# Tuning a helical minibinder against a bacterial transferase

The starting design is a 65-residue, three-helix minibinder, and its target is a bacterial transferase, or possibly one domain of it. All structures and binding outcomes here are predictions from modelled complexes, not measurements.

Target sequence: MKRKREIIKKLNVIIKIVLFISKFLPRKFYIFLFNFVRNLNGYLPMFIRFVCLKRCAKSCGDNVAIFPNVYIFNIDKLMIGDNVSIHEMCYIDASGTIKIGNNVSIAHSTSILSEEHVYSSLDVNIKDQGYEKKATIIEDNIWIGCGSRILAGANLESGCIVAAGAVVKKTVCQNTIVGGIPARIIKKRGN

Starting binder: SHFISNQLMAAMTILEILGPENAPELQEAAEEMAADDAEADREFPDELFDGEYSEEEIREILGEQ

Predicted structure:
């Protein structure tokens, strides 16, 4: 007898057992394991990357898919909700903290940053002025087009869409589509 | 697809190990889960643009191709 619901329940038990067993190894092991499987194709490496994220991130929800060739720095300062996909060649640096909410799709080759270089002094070489950390927030129900640059301090409110190749530094209001360099409003959703 | 459930990841992993002929109910459930994910990925919010842009223009804006 075929019962999709019963099969899903069994799969959920298996997933819970794997996550429980994963706690018997130190977080440092999962940083190494993530690096080892970063570029591998297939569902098994994808599931392993999910387990690594569960163990290493500040918080990580369910149904988080990390595609191959994704780089995540300062992962202990990254918060991710449920139903998130991060596609190939994305670069994520949570040094200033990054929060990603629920139902977020991040298309390939996107950068998400949370620090920027200080350059305010004319008396000091730029390389010697250090960095300023700014939290970057991506709320819920958001679609980020490929090749986007989400710069330190950006706040993407729920329901926004970022066009491919956009450079976003400011707040994108809820349900707004932005694009370009620097990103500008293309259209508000629902109008 | 853009969104992939943990259950689909686990199901496909198990099917690779066992072979689909040895777990036909799991294969069918995995096909259903994959179809659900594919339908969600193809959901295009035409109502977002009120008809001012063609479907191709919208896909270019979103970087899908």
């Amino acid at each position: 007898m075929k019962r999709k619901r019963e099969i899903i329940k069994k799969l959920n038990v298996i997933i819970k057992i794997v996550l429980f067993i994963s706690k018997f190894l130190p977080r440092k092991f999962y940083i190494f394991l993530f690096n080892f499987v970063r570029n591998l194709n297939g569902y098994l490496p994808m599931f392993i990357r999910f387990v690594c994220l569960k163990r290493c991130a500040k918080s990580c929800g369910d149904n988080v898919a990390i595609f191959p060739n994704v780089y995540i720095f300062n992962i202990d300062k990254l918060m991710i909700g449920d139903n998130v996909s991060i596609h190939e060649m994305c670069y994520i640096d949570a040094s200033g903290t990054i929060k990603i909410g629920n139902n977020v799709s991040i298309a390939h080759s996107t950068s998400i940053l949370s620090e920027e270089h200080v350059y305010s002094s004319l008396d000091v070489n730029i390389k010697d002025q250090g960095y300023e950390k700014k939290a970057t927030i991506i709320e819920d129900n958001i679609w980020i087009g490929c090749g986007s640059r989400i710069l330190a301090g950006a706040n993407l409110e729920s329901g926004c869409i970022v066009a491919a190749g956009a450079v976003v530094k400011k707040t994108v209001c809820q349900n707004t589509i932005v694009g370009g360099i620097p990103a500008r409003i293309i259209k508000k959703r629902g109008n | 697809s853009h969104f992939i459930s943990n259950q689909l990841m686990a199901a496909m992993t198990i099917l690779e190990i066992l072979g689909p002929e040895n777990a036909p109910e799991l294969q069918e459930a995995a096909e259903e889960m994959a179809a659900d994910d594919a339908e969600a990925d193809r959901e295009f919010p035409d109502e977002l643009f009120d008809g001012e842009y063609s479907e191709e223009e919208i896909r270019e804006i979103l970087g899908e191709q």

The binder's opening loop lies across the target's strands, with Phe3 against target Asn83, Asn103, Val104 and Ser105. Its first helix meets a largely hydrophobic helical surface that includes target Leu11, Ile15, Tyr43, Met46 and Phe47. The second helix runs from target Lys4 to Arg189, and the third reaches target Trp143 and Ile161.

Each trial alters the working design, meaning the best one so far. Residues belong to the binder unless marked as the target's.

## Trial 1: Glu60→Val + Leu62→Ile

Both positions are in the third helix. Glu60 has no lasting contact with the target, while Leu62 rests on target Trp143 and Ile161.

With both changes in place, predicted binding stays about level. Neither new side chain engages the target, and Phe49 loses contact with target Ile177. Those lost contacts seem to matter little at this stage. The starting design stays.

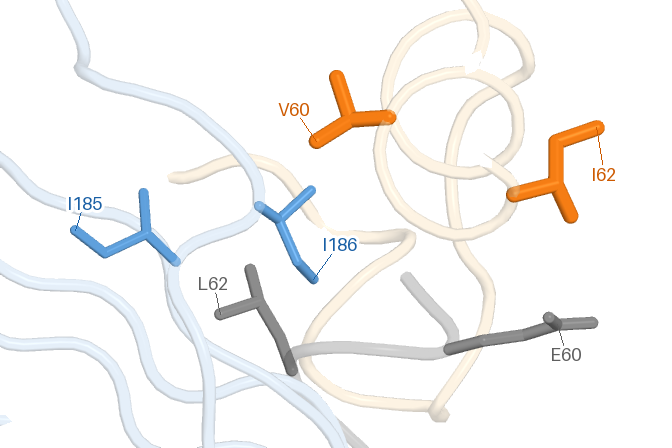
Leu62→Ile + Glu60→Val near target Ile185 and Ile186, with the old binder laid onto the new pose; old side chains are gray, new ones orange and target residues blue. Here and below, any dashes link polar atoms that lie close in one sampled model; some don't hold up in repeat predictions, and the text doesn't count them.

## Trial 2: Phe3→Trp + Glu25→Leu

Phe3 sits against the target's strands from Asn83 to Ser105. Glu25, in the second helix, only grazes target Ile7.

Predicted binding deteriorates sharply, and the pair is dropped. The variant has no reliable placement on the target. Tryptophan may be too bulky for the phenylalanine's site, though Leu25 could also be responsible.

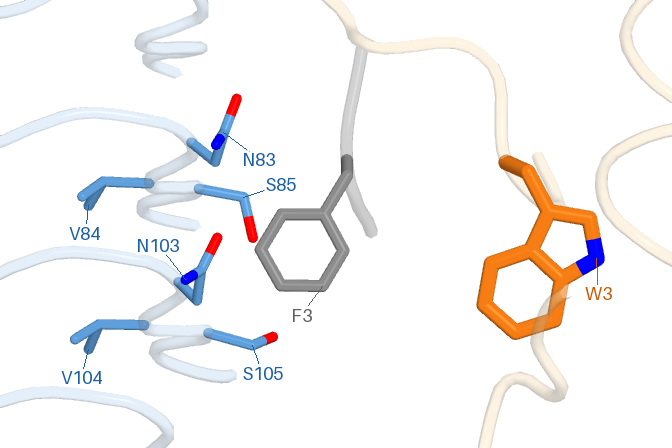
Phe3→Trp laid onto the earlier design's pose, with target Asn83, Ser85, Asn103 and Ser105.

## Trial 3: Ile4→Gln + Glu25→Tyr + Leu26→Gln + Leu48→Glu

Ile4 nestles against target Tyr43, Met46 and Phe67, and Glu25 brushes target Ile7. Leu26 touches target Leu11, and Leu48 touches target Arg189.

In our computational screen, this set is predicted to weaken binding greatly. Again no trustworthy pose emerges. Turning three hydrophobic contact residues polar is a plausible cause, and none of the changes is kept.

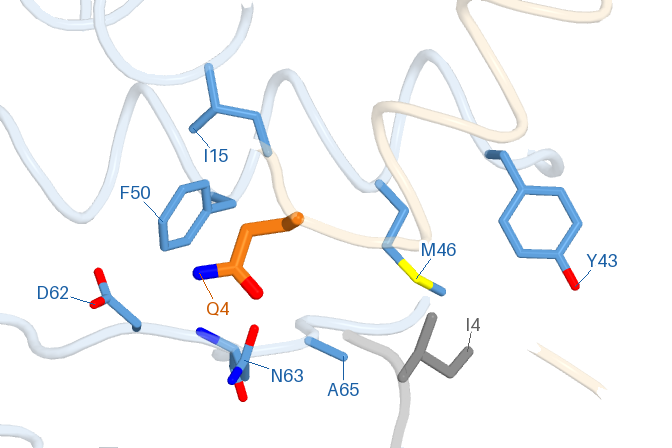
Ile4→Gln laid onto the earlier design's pose, with target Tyr43, Met46 and Ala65.

## Trial 4: Gln7→Glu + Asp46→Ala

Gln7, in the first helix, lies against target Leu11 and hydrogen-bonds to target Asn12. Asp46, in the second, makes no steady contact.

In summary, the pair is predicted to be neutral. Glu7 reproduces the glutamine's contacts, probably because it has a similar shape and can still accept a hydrogen bond. Ala46 stays clear of the target. The working design is unchanged.

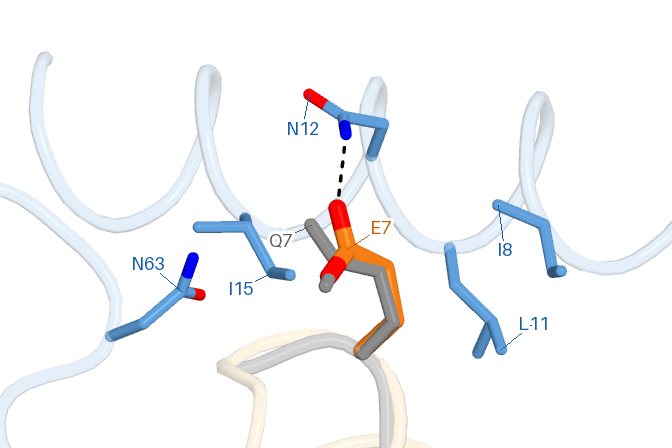
Gln7→Glu beside target Leu11 and Asn12.

## Trial 5: Asn6→Thr

Asn6, at the start of the first helix, leans on target Phe50 and hydrogen-bonds with target Asn63.

On this prediction, Asn6→Thr would make binding stronger. Thr6 keeps both partners, adds hydrogen bonding to the side chain of target Asn63 and reaches target Ile15. Threonine carries a hydroxyl and a methyl group, which likely suits a site that is partly polar and partly greasy. Although Thr13 loses its bond to the backbone of target Leu44, Thr6 joins the working design.

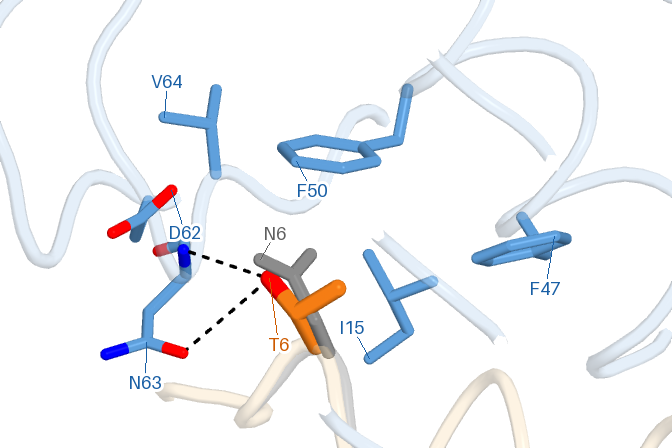
Asn6→Thr among target Ile15, Phe50 and Asn63.

## Trial 6: Pro45→Arg + Leu48→Met

Both residues are late in the second helix and touch target Trp143. In the working design, Leu48 also meets target Asn141 and Arg189, bonding to the latter through its backbone.

This pair is expected to strengthen the complex greatly, and both changes are carried forward. Arg45 stays on target Trp143, while Met48 keeps the leucine's contacts and adds target Ile142 and Ile161. Elsewhere, Glu16 gains a bond to the backbone of target Leu44, and His2 lets go of target His87.

Flexible, unbranched methionine may reach farther into this hydrophobic patch. Removing a proline may also steady the helix, so the credit cannot be divided.

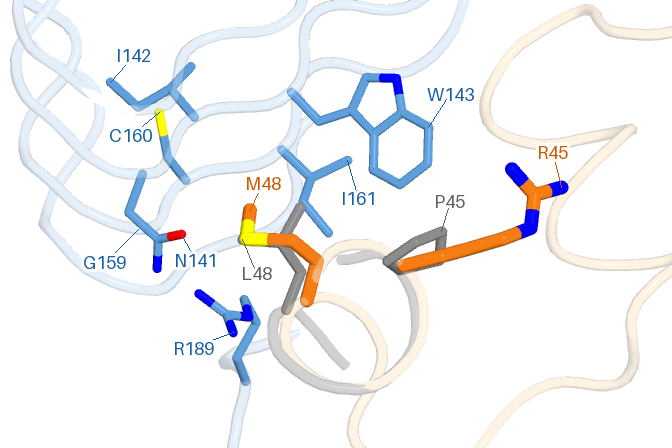
Leu48→Met + Pro45→Arg around target Ile142, Trp143, Ile161 and Arg189.

## Trial 7: His2→Tyr

His2, in the opening loop, bonds to target Ser85 through its backbone. It also hydrogen-bonds to target Ser105 and touches target Trp143.

With Tyr2 in place, computed binding holds roughly steady. The contacts with target Ser85 and Trp143 survive, while the bond to Ser105 goes. Either ring seems acceptable here, and the working design keeps His2.

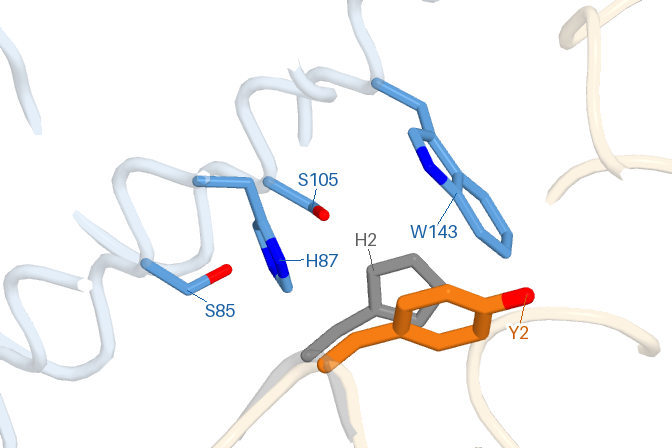
His2→Tyr with target Ser85, His87, Ser105 and Trp143.

## Trial 8: Phe3→Leu + Ser5→Gly + Met12→His + Glu32→Arg

Phe3 now rests on target Asn83 and Asn103, and Ser5 skims target Asn63. Met12 lies on target Tyr43, and Glu32 on target Lys4.

Modelled binding deteriorates badly, so the set is discarded. Leu3 only grazes the strands, while the other three keep their neighbours. Ile4 also loses target Ala65, and Phe49 loses target Trp143. Poorer filling at position 3, a floppier loop with glycine and a positive Arg32 beside the target's lysine could all contribute.

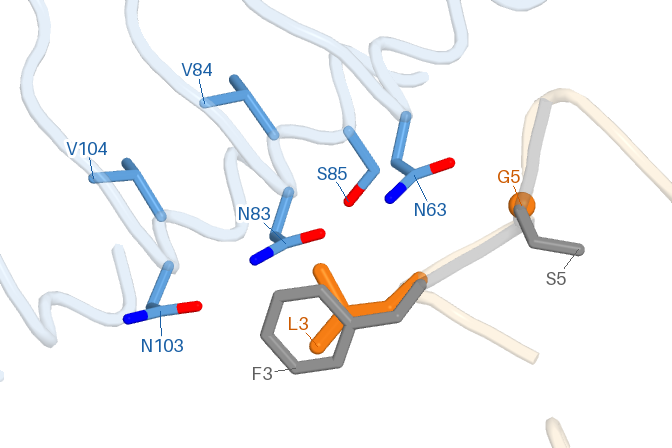
Phe3→Leu + Ser5→Gly near target Asn63, Asn83 and Asn103.

## Trial 9: His2→Tyr + Ser5→Asn + Gln7→Thr + Met48→Val

His2 contacts target Ser85, Ser105 and Trp143, Ser5 brushes target Asn63, and Gln7 bonds to target Asn12. Met48 spans the patch around target Ile142 and Ile161.

The screen predicts much weaker binding, and the working design stands. Val48 no longer reaches target Asn141 or Ile142. Thr7 keeps its hydrogen bond and touches target Ile8 and Leu11, but Ala11 and Met33 lose that leucine.

Tyr2 was neutral alone, so suspicion falls on the other three. Valine may be too short, and both it and threonine are β-branched residues that tend to suit helices poorly.

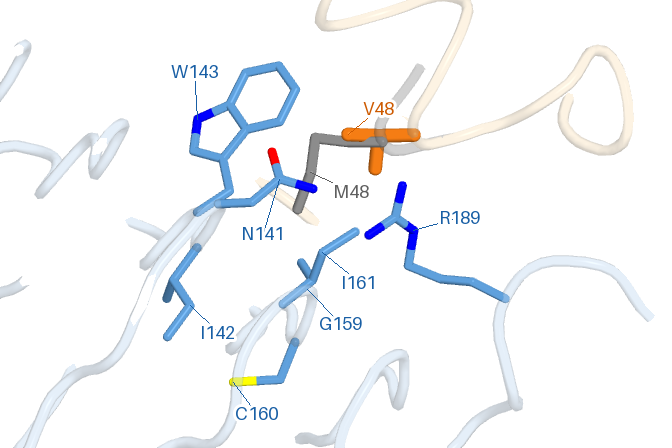
Met48→Val facing target Asn141, Ile142, Trp143 and Ile161.

## Trial 10: His2→Tyr + Gln7→Glu + Thr13→Ala + Asp41→Asn

His2 and Gln7 have the contacts just described. Thr13, in the first helix, touches target Leu44 and now bonds to the backbone of target Tyr43. Asp41, in the second helix, has no regular partner.

Taken together, these changes are a predicted improvement, and all four enter the working design. Tyr2 bonds through its backbone to target Ser85 and His87, Glu7 holds target Asn12, and Asn41 remains unengaged. Ala13 gives up the hydrogen bond but stays on target Leu44. Nearby, Ala10, Glu16 and Ile17 gain contacts with target Phe47, Gly42 and Leu44, respectively.

A small, helix-friendly alanine may let the first helix settle closer. Tyr2 and Glu7 each appeared in neutral trials, which fits that reading, but Ala13 is never tested alone.

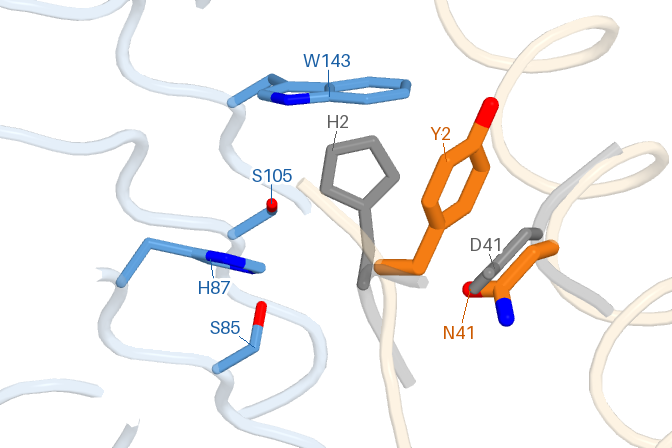
His2→Tyr + Asp41→Asn, shown with target Ser85, His87, Ser105 and Trp143.

## Trial 11: Phe3→Met + Thr6→Glu + Ala13→Leu + Met48→Gln

Phe3 covers the target's strands, Thr6 bridges target Ile15, Phe50 and Asn63, and Ala13 touches target Leu44. Met48 occupies the patch beside target Trp143.

By this prediction, binding would be far weaker, and nothing is kept. Met3 loses target Val84 and Ser105, and Glu6 puts a negative charge next to target Asp62. Leu13 adds target Phe47, but Glu16 loses its hold on target Gly42 and Tyr43. Gln48 hydrogen-bonds to target Asn141 yet leaves Ile142. Charge repulsion and poorer packing probably outweigh the new bonds.

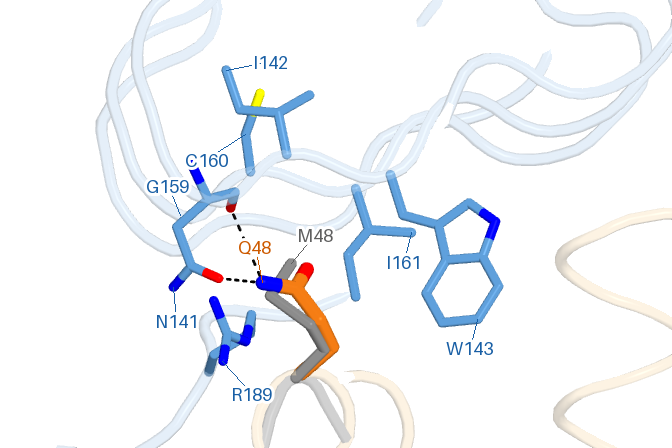
Met48→Gln with target Asn141, Ile142, Trp143 and Arg189.

## Trial 12: Phe49→His

Phe49, late in the second helix, presses against target Trp143 and Ile161.

This change is expected to weaken the complex. His49 leaves both partners and only brushes target Arg189. The smaller, more polar ring is probably a poor match for this hydrophobic surface, and fresh contacts from Tyr53 and Ile58 do not make up for it. Phe49 stays.

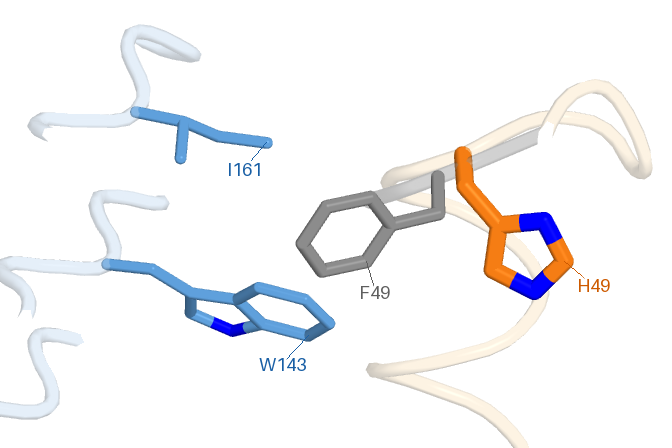
Phe49→His beside target Trp143 and Ile161.

## Trial 13: Ser5→Lys + Met48→Asp

Ser5 is barely in contact with target Asn63, whereas Met48 touches target Asn141, Ile142, Trp143, Ile161 and Arg189.

With this pair in place, predicted binding falls, so neither change is adopted. Lys5 remains peripheral. Asp48 forms a salt bridge with target Arg189 and hydrogen bonds with target Asn141 and Trp143, but it abandons both isoleucines. Phe49 also loses target Trp143. As with glutamine, polar bonds seem a poor trade for methionine's packing.

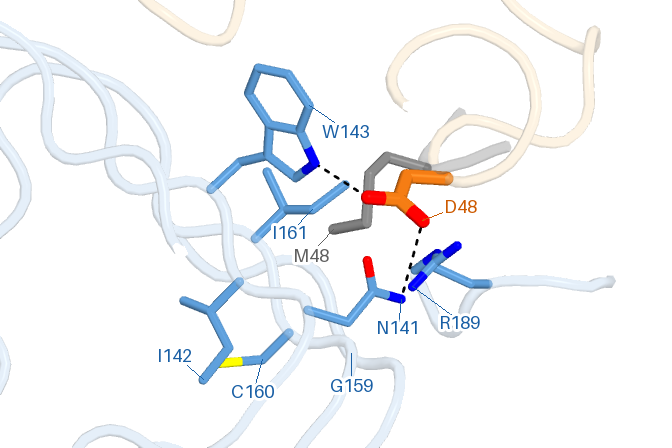
Met48→Asp with target Asn141, Trp143, Ile161 and Arg189.

## Trial 14: Tyr2→Gly + Phe3→Leu + Leu26→Phe + Asp36→Glu

Tyr2 bonds to target Ser85 and His87, next to Phe3 on the strands. Leu26 touches target Leu11, and Asp36 forms a salt bridge with target Lys4.

Computed binding worsens, and the set is left behind. Gly2 loses its backbone bonds, Leu3 retains only target Asn83 and Val84, and Glu7 loses its bond to target Asn12. Phe26 adds target Ile7 and Glu36 preserves the salt bridge, so the loosened opening loop is the likelier cause.

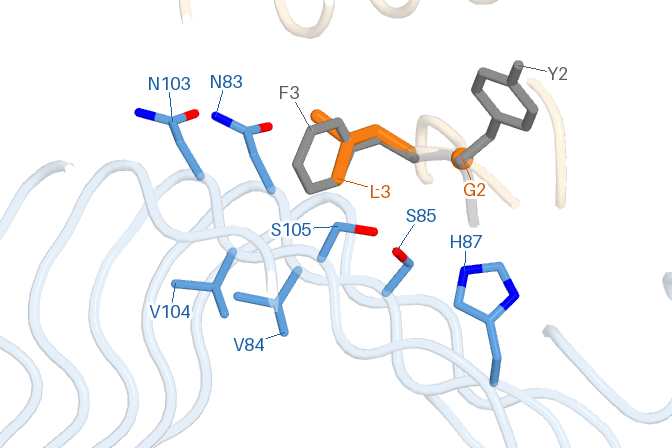
Phe3→Leu + Tyr2→Gly by target Asn83, Val84, Ser85 and His87.

## Trial 15: Ala13→Arg + Glu52→Lys + Leu62→His + Glu64→Asp

Ala13 sits on target Leu44, and Glu52, in a loop, pairs with target Lys187. Leu62 touches target Trp143 and shares a backbone bond with target Cys146. Glu64 just grazes that tryptophan.

Our screen predicts a steep loss of binding, with no dependable pose, and the changes are dropped. Arg13 may crowd the first helix's contact face, and Lys52 would turn a salt bridge into a repulsion. Without a pose, both explanations are tentative.

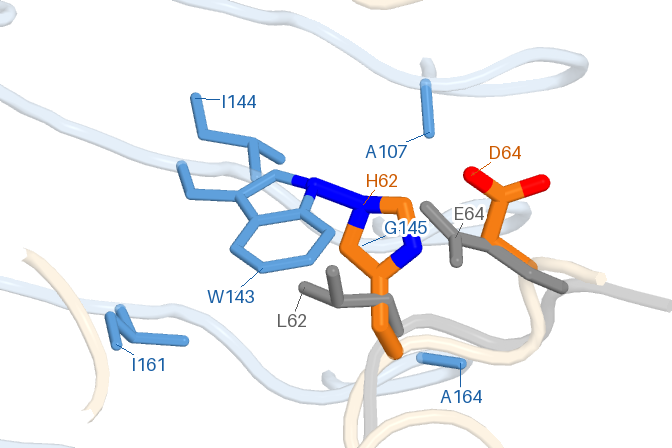
Leu62→His + Glu64→Asp near target Trp143, Ile161 and Ala164.

## Trial 16: Asp36→His + Gly63→His

Asp36 pairs with target Lys4. Gly63, in the binder's tail, lightly touches target His108, Cys146 and Ala164.

Overall, the pair is a predicted setback and is not kept. His36 loses the salt bridge. His63 settles on target Ala164, but neighbouring Leu62 loses its backbone bond to target Cys146, perhaps because that arrangement needs glycine's flexibility. Either loss could explain the result.

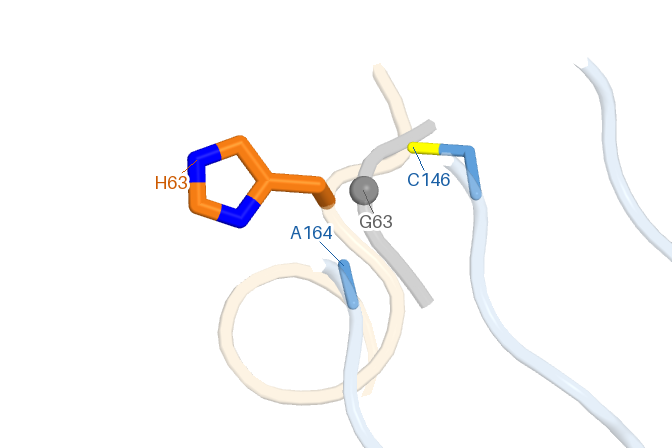
Gly63→His next to target Cys146 and Ala164.

## The final design

The best design comes from trial 10 and carries His2→Tyr + Asn6→Thr + Gln7→Glu + Thr13→Ala + Asp41→Asn + Pro45→Arg + Leu48→Met. It is predicted to bind far better than the starting design, with a confidently modelled interface.

Final binder: SYFISTELMAAMAILEILGPENAPELQEAAEEMAADDAEANREFRDEMFDGEYSEEEIREILGEQ

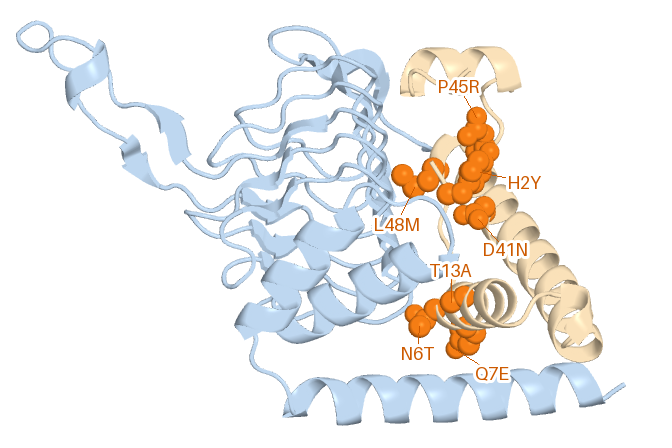
The whole final complex, with the target pale blue, the binder pale orange and side chains that differ from the start as orange spheres.

## What this target wants

The predictions favor hydrophobic side chains on the patch around target Trp143 and Ile161, with methionine at binder position 48 and phenylalanine at 49. Histidine at 49 is predicted to weaken binding on its own. Variants with valine, glutamine or aspartate at 48 also fare worse, even when they gain polar bonds, though each carries other changes.

At the binder's other end, the clearest preference is threonine at 6, between the target's hydrophobic helices and its Asn63. The predictions also favor keeping Phe3 on the strands, Ile4 against target Tyr43 and Met46, and a small residue at 13, although that evidence comes from combined changes. Position 2 accepts histidine or tyrosine, and position 7 accepts glutamine or glutamate.

Around the edges, the favored design pairs Asp36 with target Lys4 and Glu52 with target Lys187, and keeps Gly63 in the tail. The predictions lean against placing like charges near those lysines or target Asp62, and against trading hydrophobic packing for extra hydrogen bonds.